Client: What are the two sequences?

Consultant: The target is a Rap1a immunity protein domain-containing protein from Magnetovibrio blakemorei, possibly just one domain of it: MMQLCKDEISYCLAFISGFREGVMLSVGVANNLKSEGDKFGEIVIGCPPVDVENGLLFMVWKKYMESHPEDLRKFPGITLSYALSEVFPCKTP

The starting binder is a nanobody: EVQLVESGGGVVQPGGSLRLSCAASGSDSGILLMAWYRQAPGKQRELVALITIKGFIVSADSVKGRFTISRVNAKDTVYLQMNSLRPEDTALYYCYMVAQGPYGNYAYWGQGTLVTVSS

Computed backbone of the complex, before any changes:
């Protein structure tokens, strides 16, 4: 995945955008089913500010991957989830 | 109320150095990330460097080896040490911060400090 981003950064920015929209959709569906959608979203992507730029998230993701070579073979959504959750923890109870 | 106050901008010759600082006021805790962005006339704003509360540092490729982001142990001030400045570094430099708030994490922007690199 990160090699593709080096060749075409717009591909990975689009991936981040789709990932975020997919999580937002899933949160909405879970909330409509009264299944704690907000908590699900917090587990998956932490709590980045709503208006944070995808370029910043990409740089965070890239740094995470550089620091975690053991995760290089994991699915991109998983490593992005880990990177965002680490940098943008949610307020705890 | 969180406020970001940048300082340290100015006019400098190519090859020179400047140190930008950004102080956050009204935020006692909960700062997760601080960063510097820049915007040159007629160009899109770009991320220059960021530092997280846990010490992750990321810099744009265009400034690697020349710019260093750091923070003071008190966690309310971030610096950008700018070395080997070039005319293309001329821009308005913005401080950016993500901090925890009562309804989630919020991003905050400073007003900017102007850096001009010219002969």
């Amino acid at each position: 995945m990160m090699q593709l981003c080096k060749d075409e950064i717009s591909y990975c920015l689009a991936f981040i955008s789709g990932f975020r929209e997919g999580v937002m959709l899933s949160v909405g569906v879970a909330n409509n089913l009264k299944s704690e959608g907000d908590k699900f979203g917090e587990i998956v992507i932490g709590c980045p500010p709503v208006d944070v730029e995808n370029g910043l998230l990409f740089m965070v993701w890239k740094k995470y991957m550089e620091s975690h070579p053991e995760d290089l073979r994991k699915f991109p959504g998983i490593t992005l989830s880990y990177a965002l959750s680490e940098v943008f923890p949610c307020k705890t109870p | 109320e969180v406020q970001l106050v940048e300082s340290g901008g100015g006019v400098v010759q190519p090859g020179g150095s400047l140190r930008l600082s950004c102080a956050a006021s009204g935020s006692d805790s909960g700062i997760l990330l601080m960063a510097w962005y820049r915007q040159a006339p007629g160009k899109q704003r770009e991320l220059v460097a960021l530092i997280t509360i846990k010490g992750f540092i990321v810099s744009a490729d265009s400034v690697k080896g020349r710019f260093t982001i750091s923070r003071v142990n008190a966690k309310d001030t971030v610096y950008l040490q700018m070395n080997s400045l070039r005319p293309e570094d001329t821009a308005l430099y913005y401080c950016y911060m993500v901090a925890q708030g009562p309804y989630g994490n919020y991003a905050y922007w400073g007003q900017g400090t102007l850096v001009t690199v010219s002969s």

Residues are numbered sequentially along each chain, with no antibody scheme. All the structures and binding effects here are computed, and none is measured.

Client: Where does the nanobody sit?

Consultant: On a helical surface that includes the target's Leu56, Met59, Lys63 and Val87, and on loops bearing its Pro49, Glu53, Phe88 and Pro89. The binder's Leu33, Tyr37, Leu47, Leu50 and Tyr96 gather around target Leu56. Its framework Arg45 forms a salt bridge with target Glu53, while CDR3 lies along the loops.

Client: What does Phe56Ile do in the binder's CDR2?

Consultant: It is predicted to strengthen binding, and this mutant becomes the working design. Phenylalanine lies against the target's Glu86 and Val87, whereas isoleucine keeps only Glu86. Losing a contact doesn't explain a gain, though a rigid ring may fit awkwardly here.

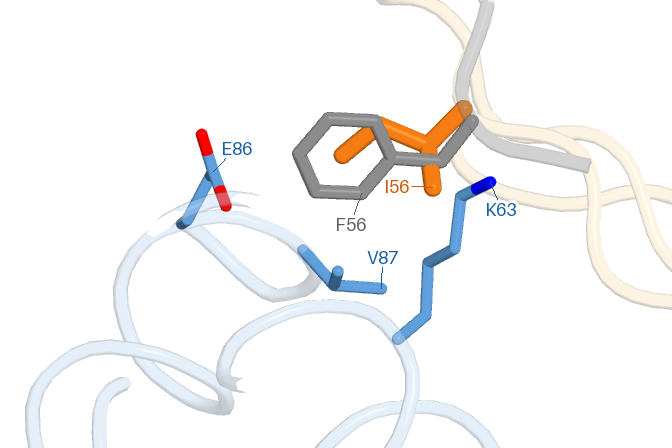
Phe56Ile beside target Lys63, Glu86 and Val87, with the old side chain gray, the new one orange and target residues blue. Throughout, dashed lines are the polar contacts of just the one model drawn; the description keeps to bonds found in a majority of the models.

Client: And Leu33Met + Ile56Phe?

Consultant: That ranks worse. In CDR1, methionine meets the target's Leu56 and Phe88 just as leucine does. The restored phenylalanine rests on target Lys63 and Val87 instead of Glu86. A cost from the ring would agree with the previous mutant, but the methionine may contribute too.

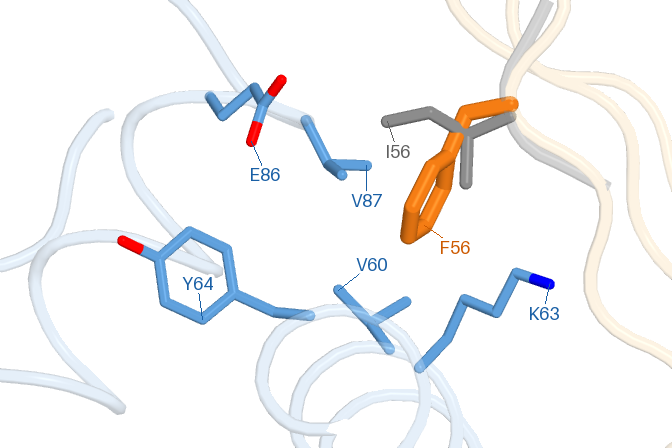
Ile56Phe with target Val60, Lys63, Tyr64, Glu86 and Val87.

Client: How about Lys54Asn + Val98Ile + Asn105Val?

Consultant: The mutant ranks far worse, and no reliable bound structure emerges. In the working design, Lys54 of CDR2 only grazes target Glu86. In CDR3, Val98 sits against target Pro49 and Phe88, and Asn105 hydrogen-bonds to the backbone of target Cys47 and Pro89. Valine's side chain cannot make such bonds, which is a plausible cause, though the replacements can't be judged separately.

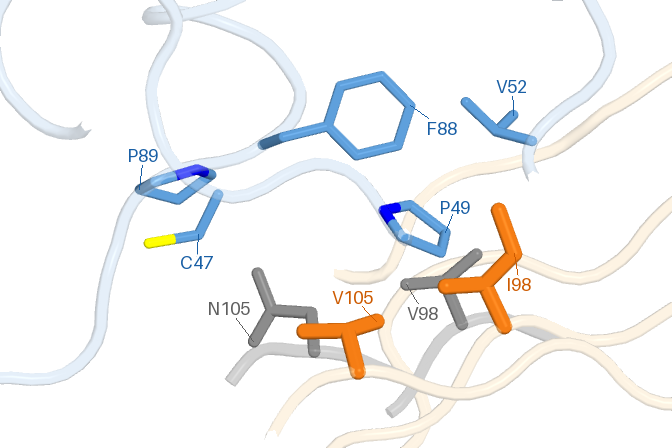
Asn105Val and Val98Ile among target Cys47, Pro49, Val52, Phe88 and Pro89.

Client: What happens with Ser59Tyr?

Consultant: Predicted binding is essentially unchanged. Serine and tyrosine at this CDR2 position both just brush the target's Met59, so the larger side chain seems to find little to grip.

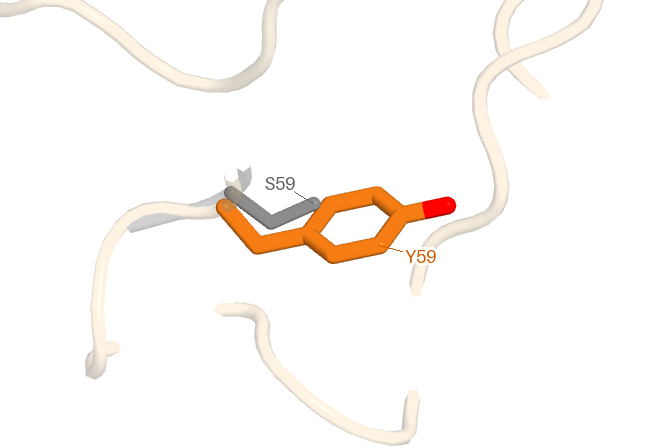
Ser59Tyr, with no target residue near enough to be drawn.

Client: And Leu33Val?

Consultant: It ranks about level, so the working design keeps leucine. The shorter valine still touches target Phe88 but no longer reaches target Leu56. That contact seems dispensable, perhaps because other binder residues surround the same leucine.

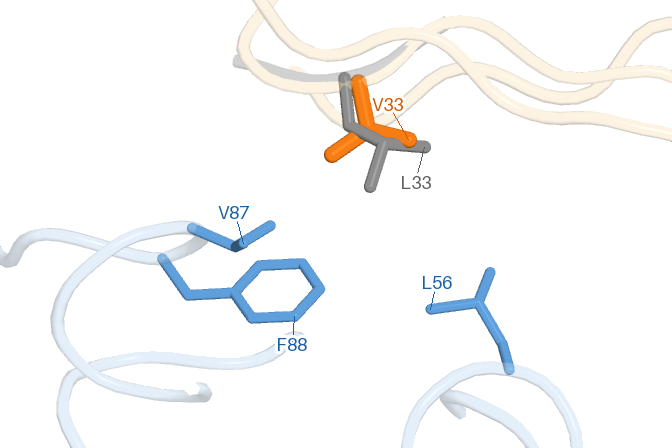
Leu33Val with target Leu56, Val87 and Phe88.

Client: What about Ile53Arg + Ile56Met?

Consultant: The pair is predicted to strengthen binding, and both enter the working design. Neither isoleucine nor arginine at CDR2 position 53 has a lasting contact with the target. At binder position 56, methionine trades target Glu86 for Val60, Lys63, Tyr64 and Val87. Its flexible, unbranched chain can settle among nonpolar groups, including the hydrocarbon stretch of a lysine. That makes it the likelier source of the gain, although the arginine arrives with it and may contribute.

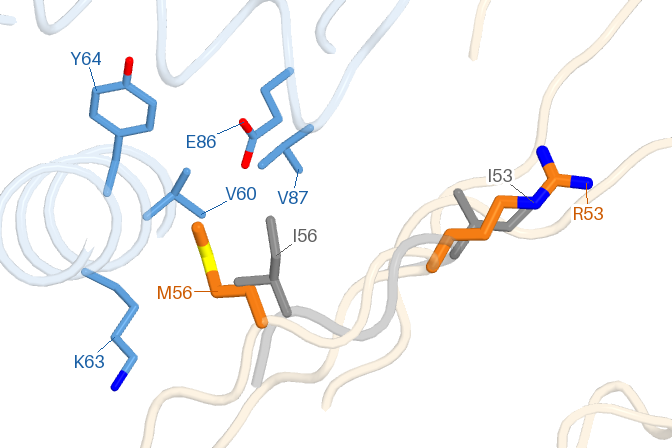
Ile56Met and Ile53Arg, with target Val60, Lys63, Tyr64, Glu86 and Val87.

Client: How does Gly30Ile + Tyr106Phe fare?

Consultant: Much like the working design, which stays as it is. Position 30 in CDR1 has no stable contact before or after, and either ring at CDR3 position 106 merely skims target Pro49. The binder's Gln100 gains a hydrogen bond to the backbone of target Pro89 and leans on Lys91, with no evident benefit.

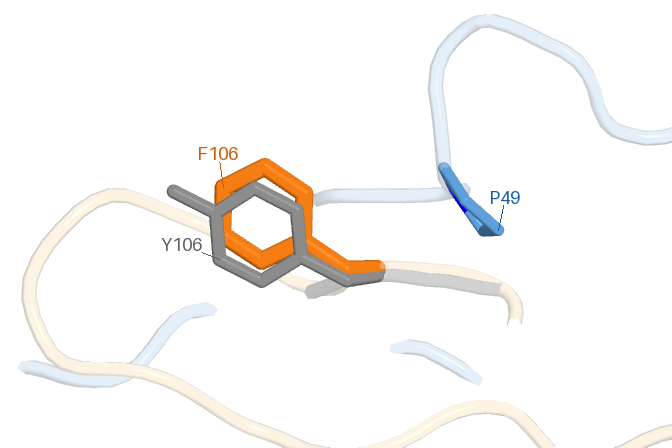
Tyr106Phe beside target Pro49.

Client: And Val58Ile + Val98Ile?

Consultant: These are predicted to weaken binding. In CDR2, Ile58 adds target Val60 to the Met59 and Lys63 that valine touches, while Ile98 keeps target Pro49 and Phe88. Elsewhere, however, the binder's Leu33 and Tyr37 both lose target Leu56, and Tyr37 also stops lying against target Glu53. Extra bulk at one or both positions may prop the surfaces apart.

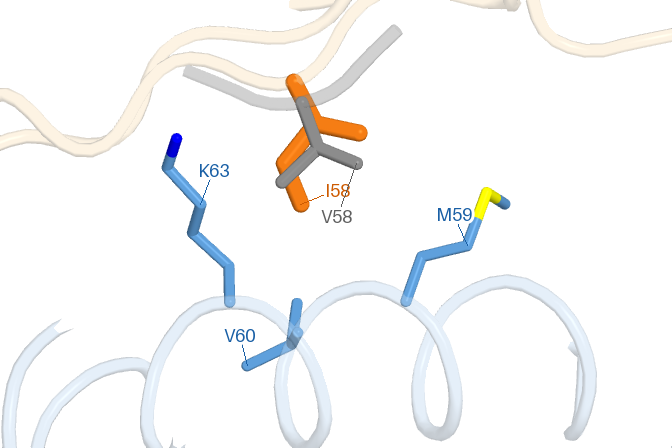
Val58Ile with target Met59, Val60 and Lys63.

Client: What does Leu33Met + Met56Phe give?

Consultant: A mutant that ranks worse. Met33 again preserves leucine's contacts with target Leu56 and Phe88. Phe56 holds on to target Lys63 and Tyr64 but gives up Val60 and Val87, suggesting that the ring follows this surface less well than methionine. Leu33Met never appears alone, so its share remains uncertain.

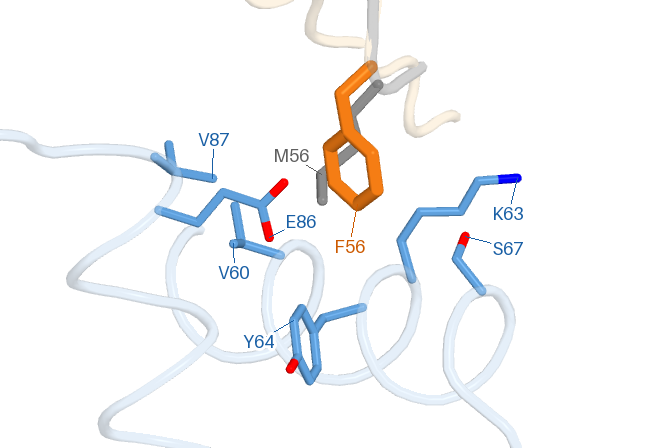
Met56Phe with target Val60, Lys63, Tyr64, Ser67, Glu86 and Val87.

Client: What about Ala107Ser in CDR3?

Consultant: It makes no real difference to predicted binding. Alanine rests on target Pro49, while serine instead hydrogen-bonds to target Asp51. Polar groups must give up water to pair with each other, so the exchange may be roughly even.

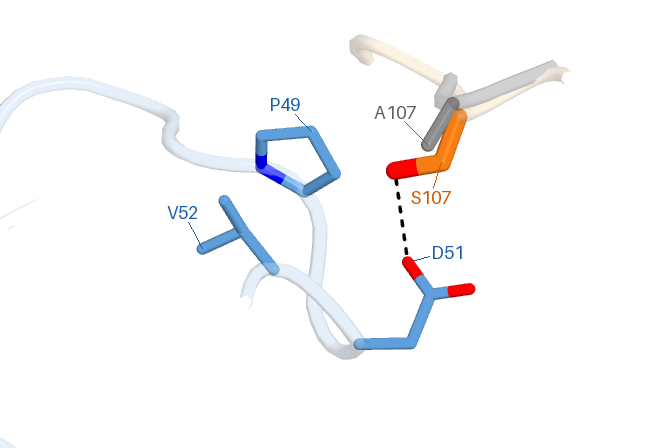
Ala107Ser with target Pro49, Asp51 and Val52.

Client: And Tyr96Val?

Consultant: That is predicted to weaken binding. Tyrosine, at the base of CDR3, presses against target Leu56, while valine makes no steady contact. The binder's Leu47 also loses that leucine, and its Ala107 leaves target Pro49. New hydrogen bonds, from binder Gln100 to the target's Pro89 backbone and from the binder's Ala107 backbone to target Asp51, don't compensate. The large ring appears to support the packing around it.

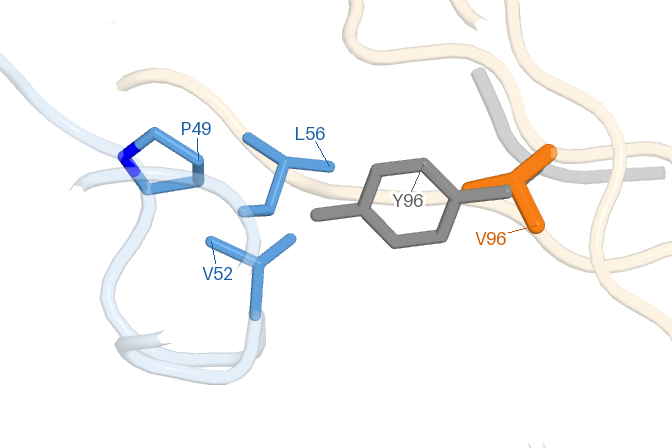
Tyr96Val with target Pro49, Val52 and Leu56.

Client: How does Ile31Val + Ala107Ser compare?

Consultant: It ranks about the same, and neither replacement is kept. Ser107 repeats its swap of target Pro49 for a hydrogen bond to Asp51. Position 31 in CDR1 doesn't consistently touch the target with either side chain, so trimming it probably matters little.

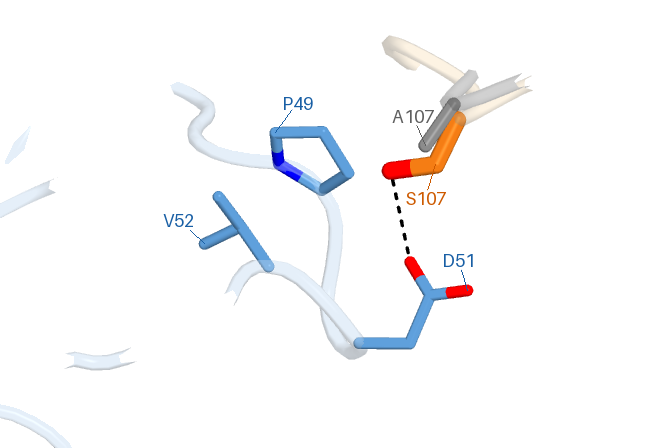
Ala107Ser in the double mutant, beside target Pro49, Asp51 and Val52.

Client: What about Leu33Lys + Ser59Ala + Tyr106His?

Consultant: Binding is predicted to weaken sharply, with no trustworthy complex to inspect. The binder's Ser59 and Tyr106 hardly touch the target, and each tolerates a different replacement. Its Leu33, however, lies against target Leu56 and Phe88, where lysine would bring a charge into nonpolar surroundings. That is the main suspect, though it isn't isolated.

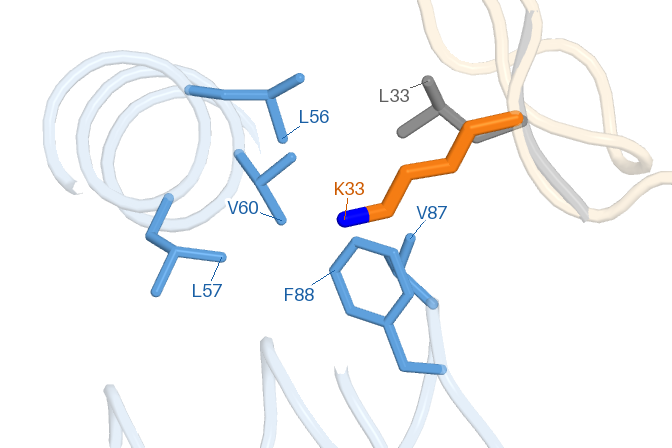
Leu33Lys laid onto the working design's pose, with target Leu56, Leu57, Val60, Val87 and Phe88.

Client: And Met56Glu + Val98Trp?

Consultant: This mutant ranks far worse and has no dependable pose. Glutamate would put a charge where methionine nestles among target Val60, Lys63, Tyr64 and Val87, with the acidic Glu86 nearby. Tryptophan would need much more room than valine takes against target Pro49 and Phe88. Either could be responsible.

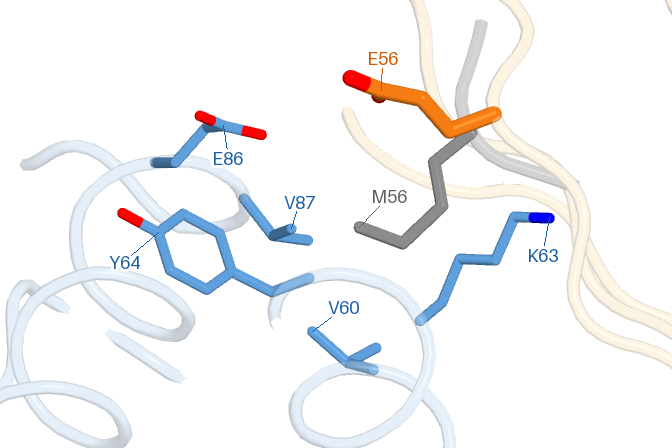
Met56Glu laid onto the working design's pose, with target Val60, Lys63, Tyr64, Glu86 and Val87.

Client: What does Ser29Met + Gly30Ile + Val58Ala do?

Consultant: It ranks better, and all three replacements join the working design. In CDR1, Met29 loses serine's faint touch on target Lys91, while Ile30 reaches target Thr92, which glycine does not. Ala58 keeps target Met59 and Lys63 with less bulk. The binder's Leu50 gains target Met59, and its Gln100 hydrogen-bonds to the backbone of target Pro89 and Cys90. The smaller residue at 58 may let the surfaces settle closer, but no single replacement can take the credit, and Gly30Ile brings no gain when paired with Tyr106Phe.

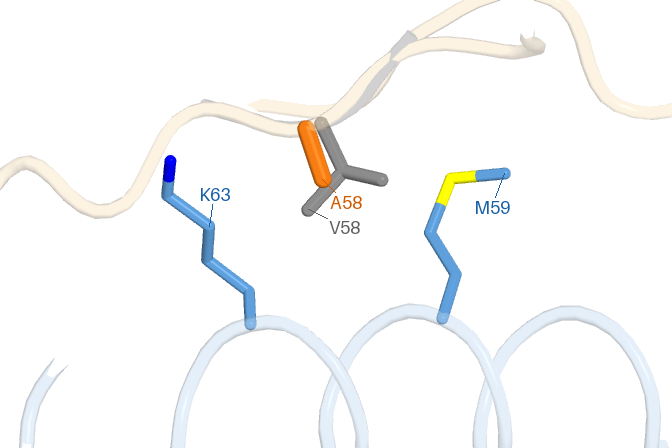
Val58Ala with target Met59 and Lys63.

Client: And Met56Asp + Tyr96Phe + Asn105Gly?

Consultant: They are predicted to weaken binding, so none is kept. Of methionine's partners, the short, charged aspartate retains only target Lys63. Phe96 still meets target Leu56. Gly105 bonds backbone to backbone with target Cys47 but lacks asparagine's link to Pro89. The binder's Lys54 gains a salt bridge with target Glu86, while its Arg45 loses the one with Glu53. Binder Ile30 and Leu50 also come away from target Thr92 and Met59, respectively. Lost packing at binder position 56 is a plausible cause among several.

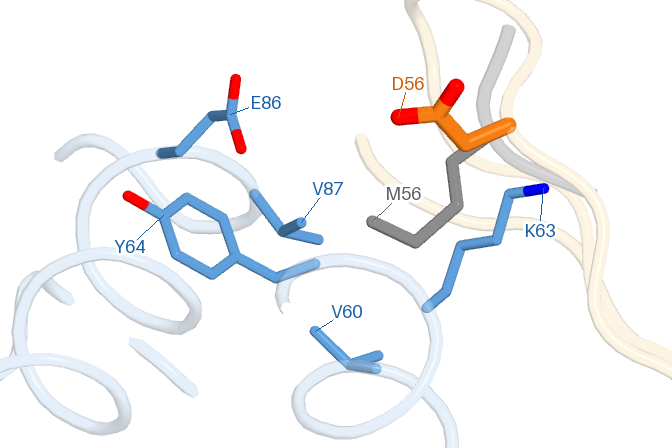
Met56Asp with target Val60, Lys63, Tyr64, Glu86 and Val87.

Client: Which design is best overall?

Consultant: The one carrying Ser29Met + Gly30Ile + Ile53Arg + Phe56Met + Val58Ala, which ranks far better than the start and has a confidently predicted interface: EVQLVESGGGVVQPGGSLRLSCAASGSDMIILLMAWYRQAPGKQRELVALITRKGMIASADSVKGRFTISRVNAKDTVYLQMNSLRPEDTALYYCYMVAQGPYGNYAYWGQGTLVTVSS

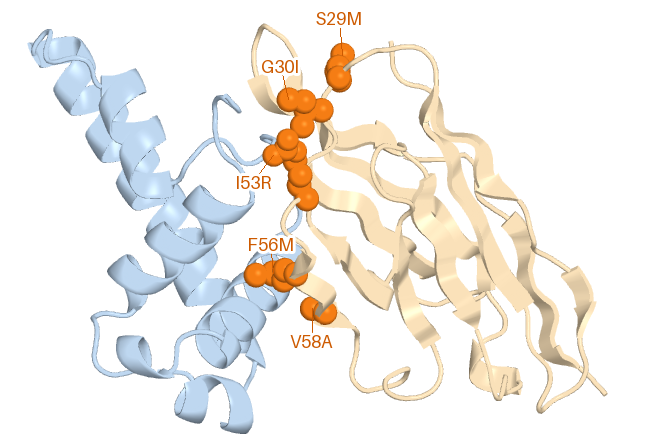
The whole final complex, with the target pale blue, the binder pale orange and side chains that differ from the start as orange spheres.

Client: So what does this target want from a binder?

Consultant: The predictions favor nonpolar cover over the target's Leu56, Met59 and Phe88, supplied by the binder's Leu33, Tyr37, Leu47, Leu50, Val98 and a large ring at 96. They favor a flexible, nonpolar side chain such as methionine at binder position 56, facing target Val60, Lys63, Tyr64 and Val87. Modest sizes look preferable at binder positions 58 and 98, though that evidence comes from combined replacements.

Around this core, the best design pairs its Arg45 and Tyr37 with target Glu53. Its Asn105 and Gln100 hydrogen-bond to the target's loop backbone, at Cys47, Pro89, Cys90 and Thr92, and its Ile30 rests on Thr92. Binder Lys64 sits near target Lys62, a possible repulsion that no mutant addresses.

The predictions argue against shrinking the binder's Tyr96 to valine or returning to phenylalanine at its position 56. Less directly, they discourage charges at binder positions 33 and 56, extra bulk at 58 and 98, and loss of the polar side chain at 105. An added hydrogen bond, as with Ser107, need not improve predicted binding.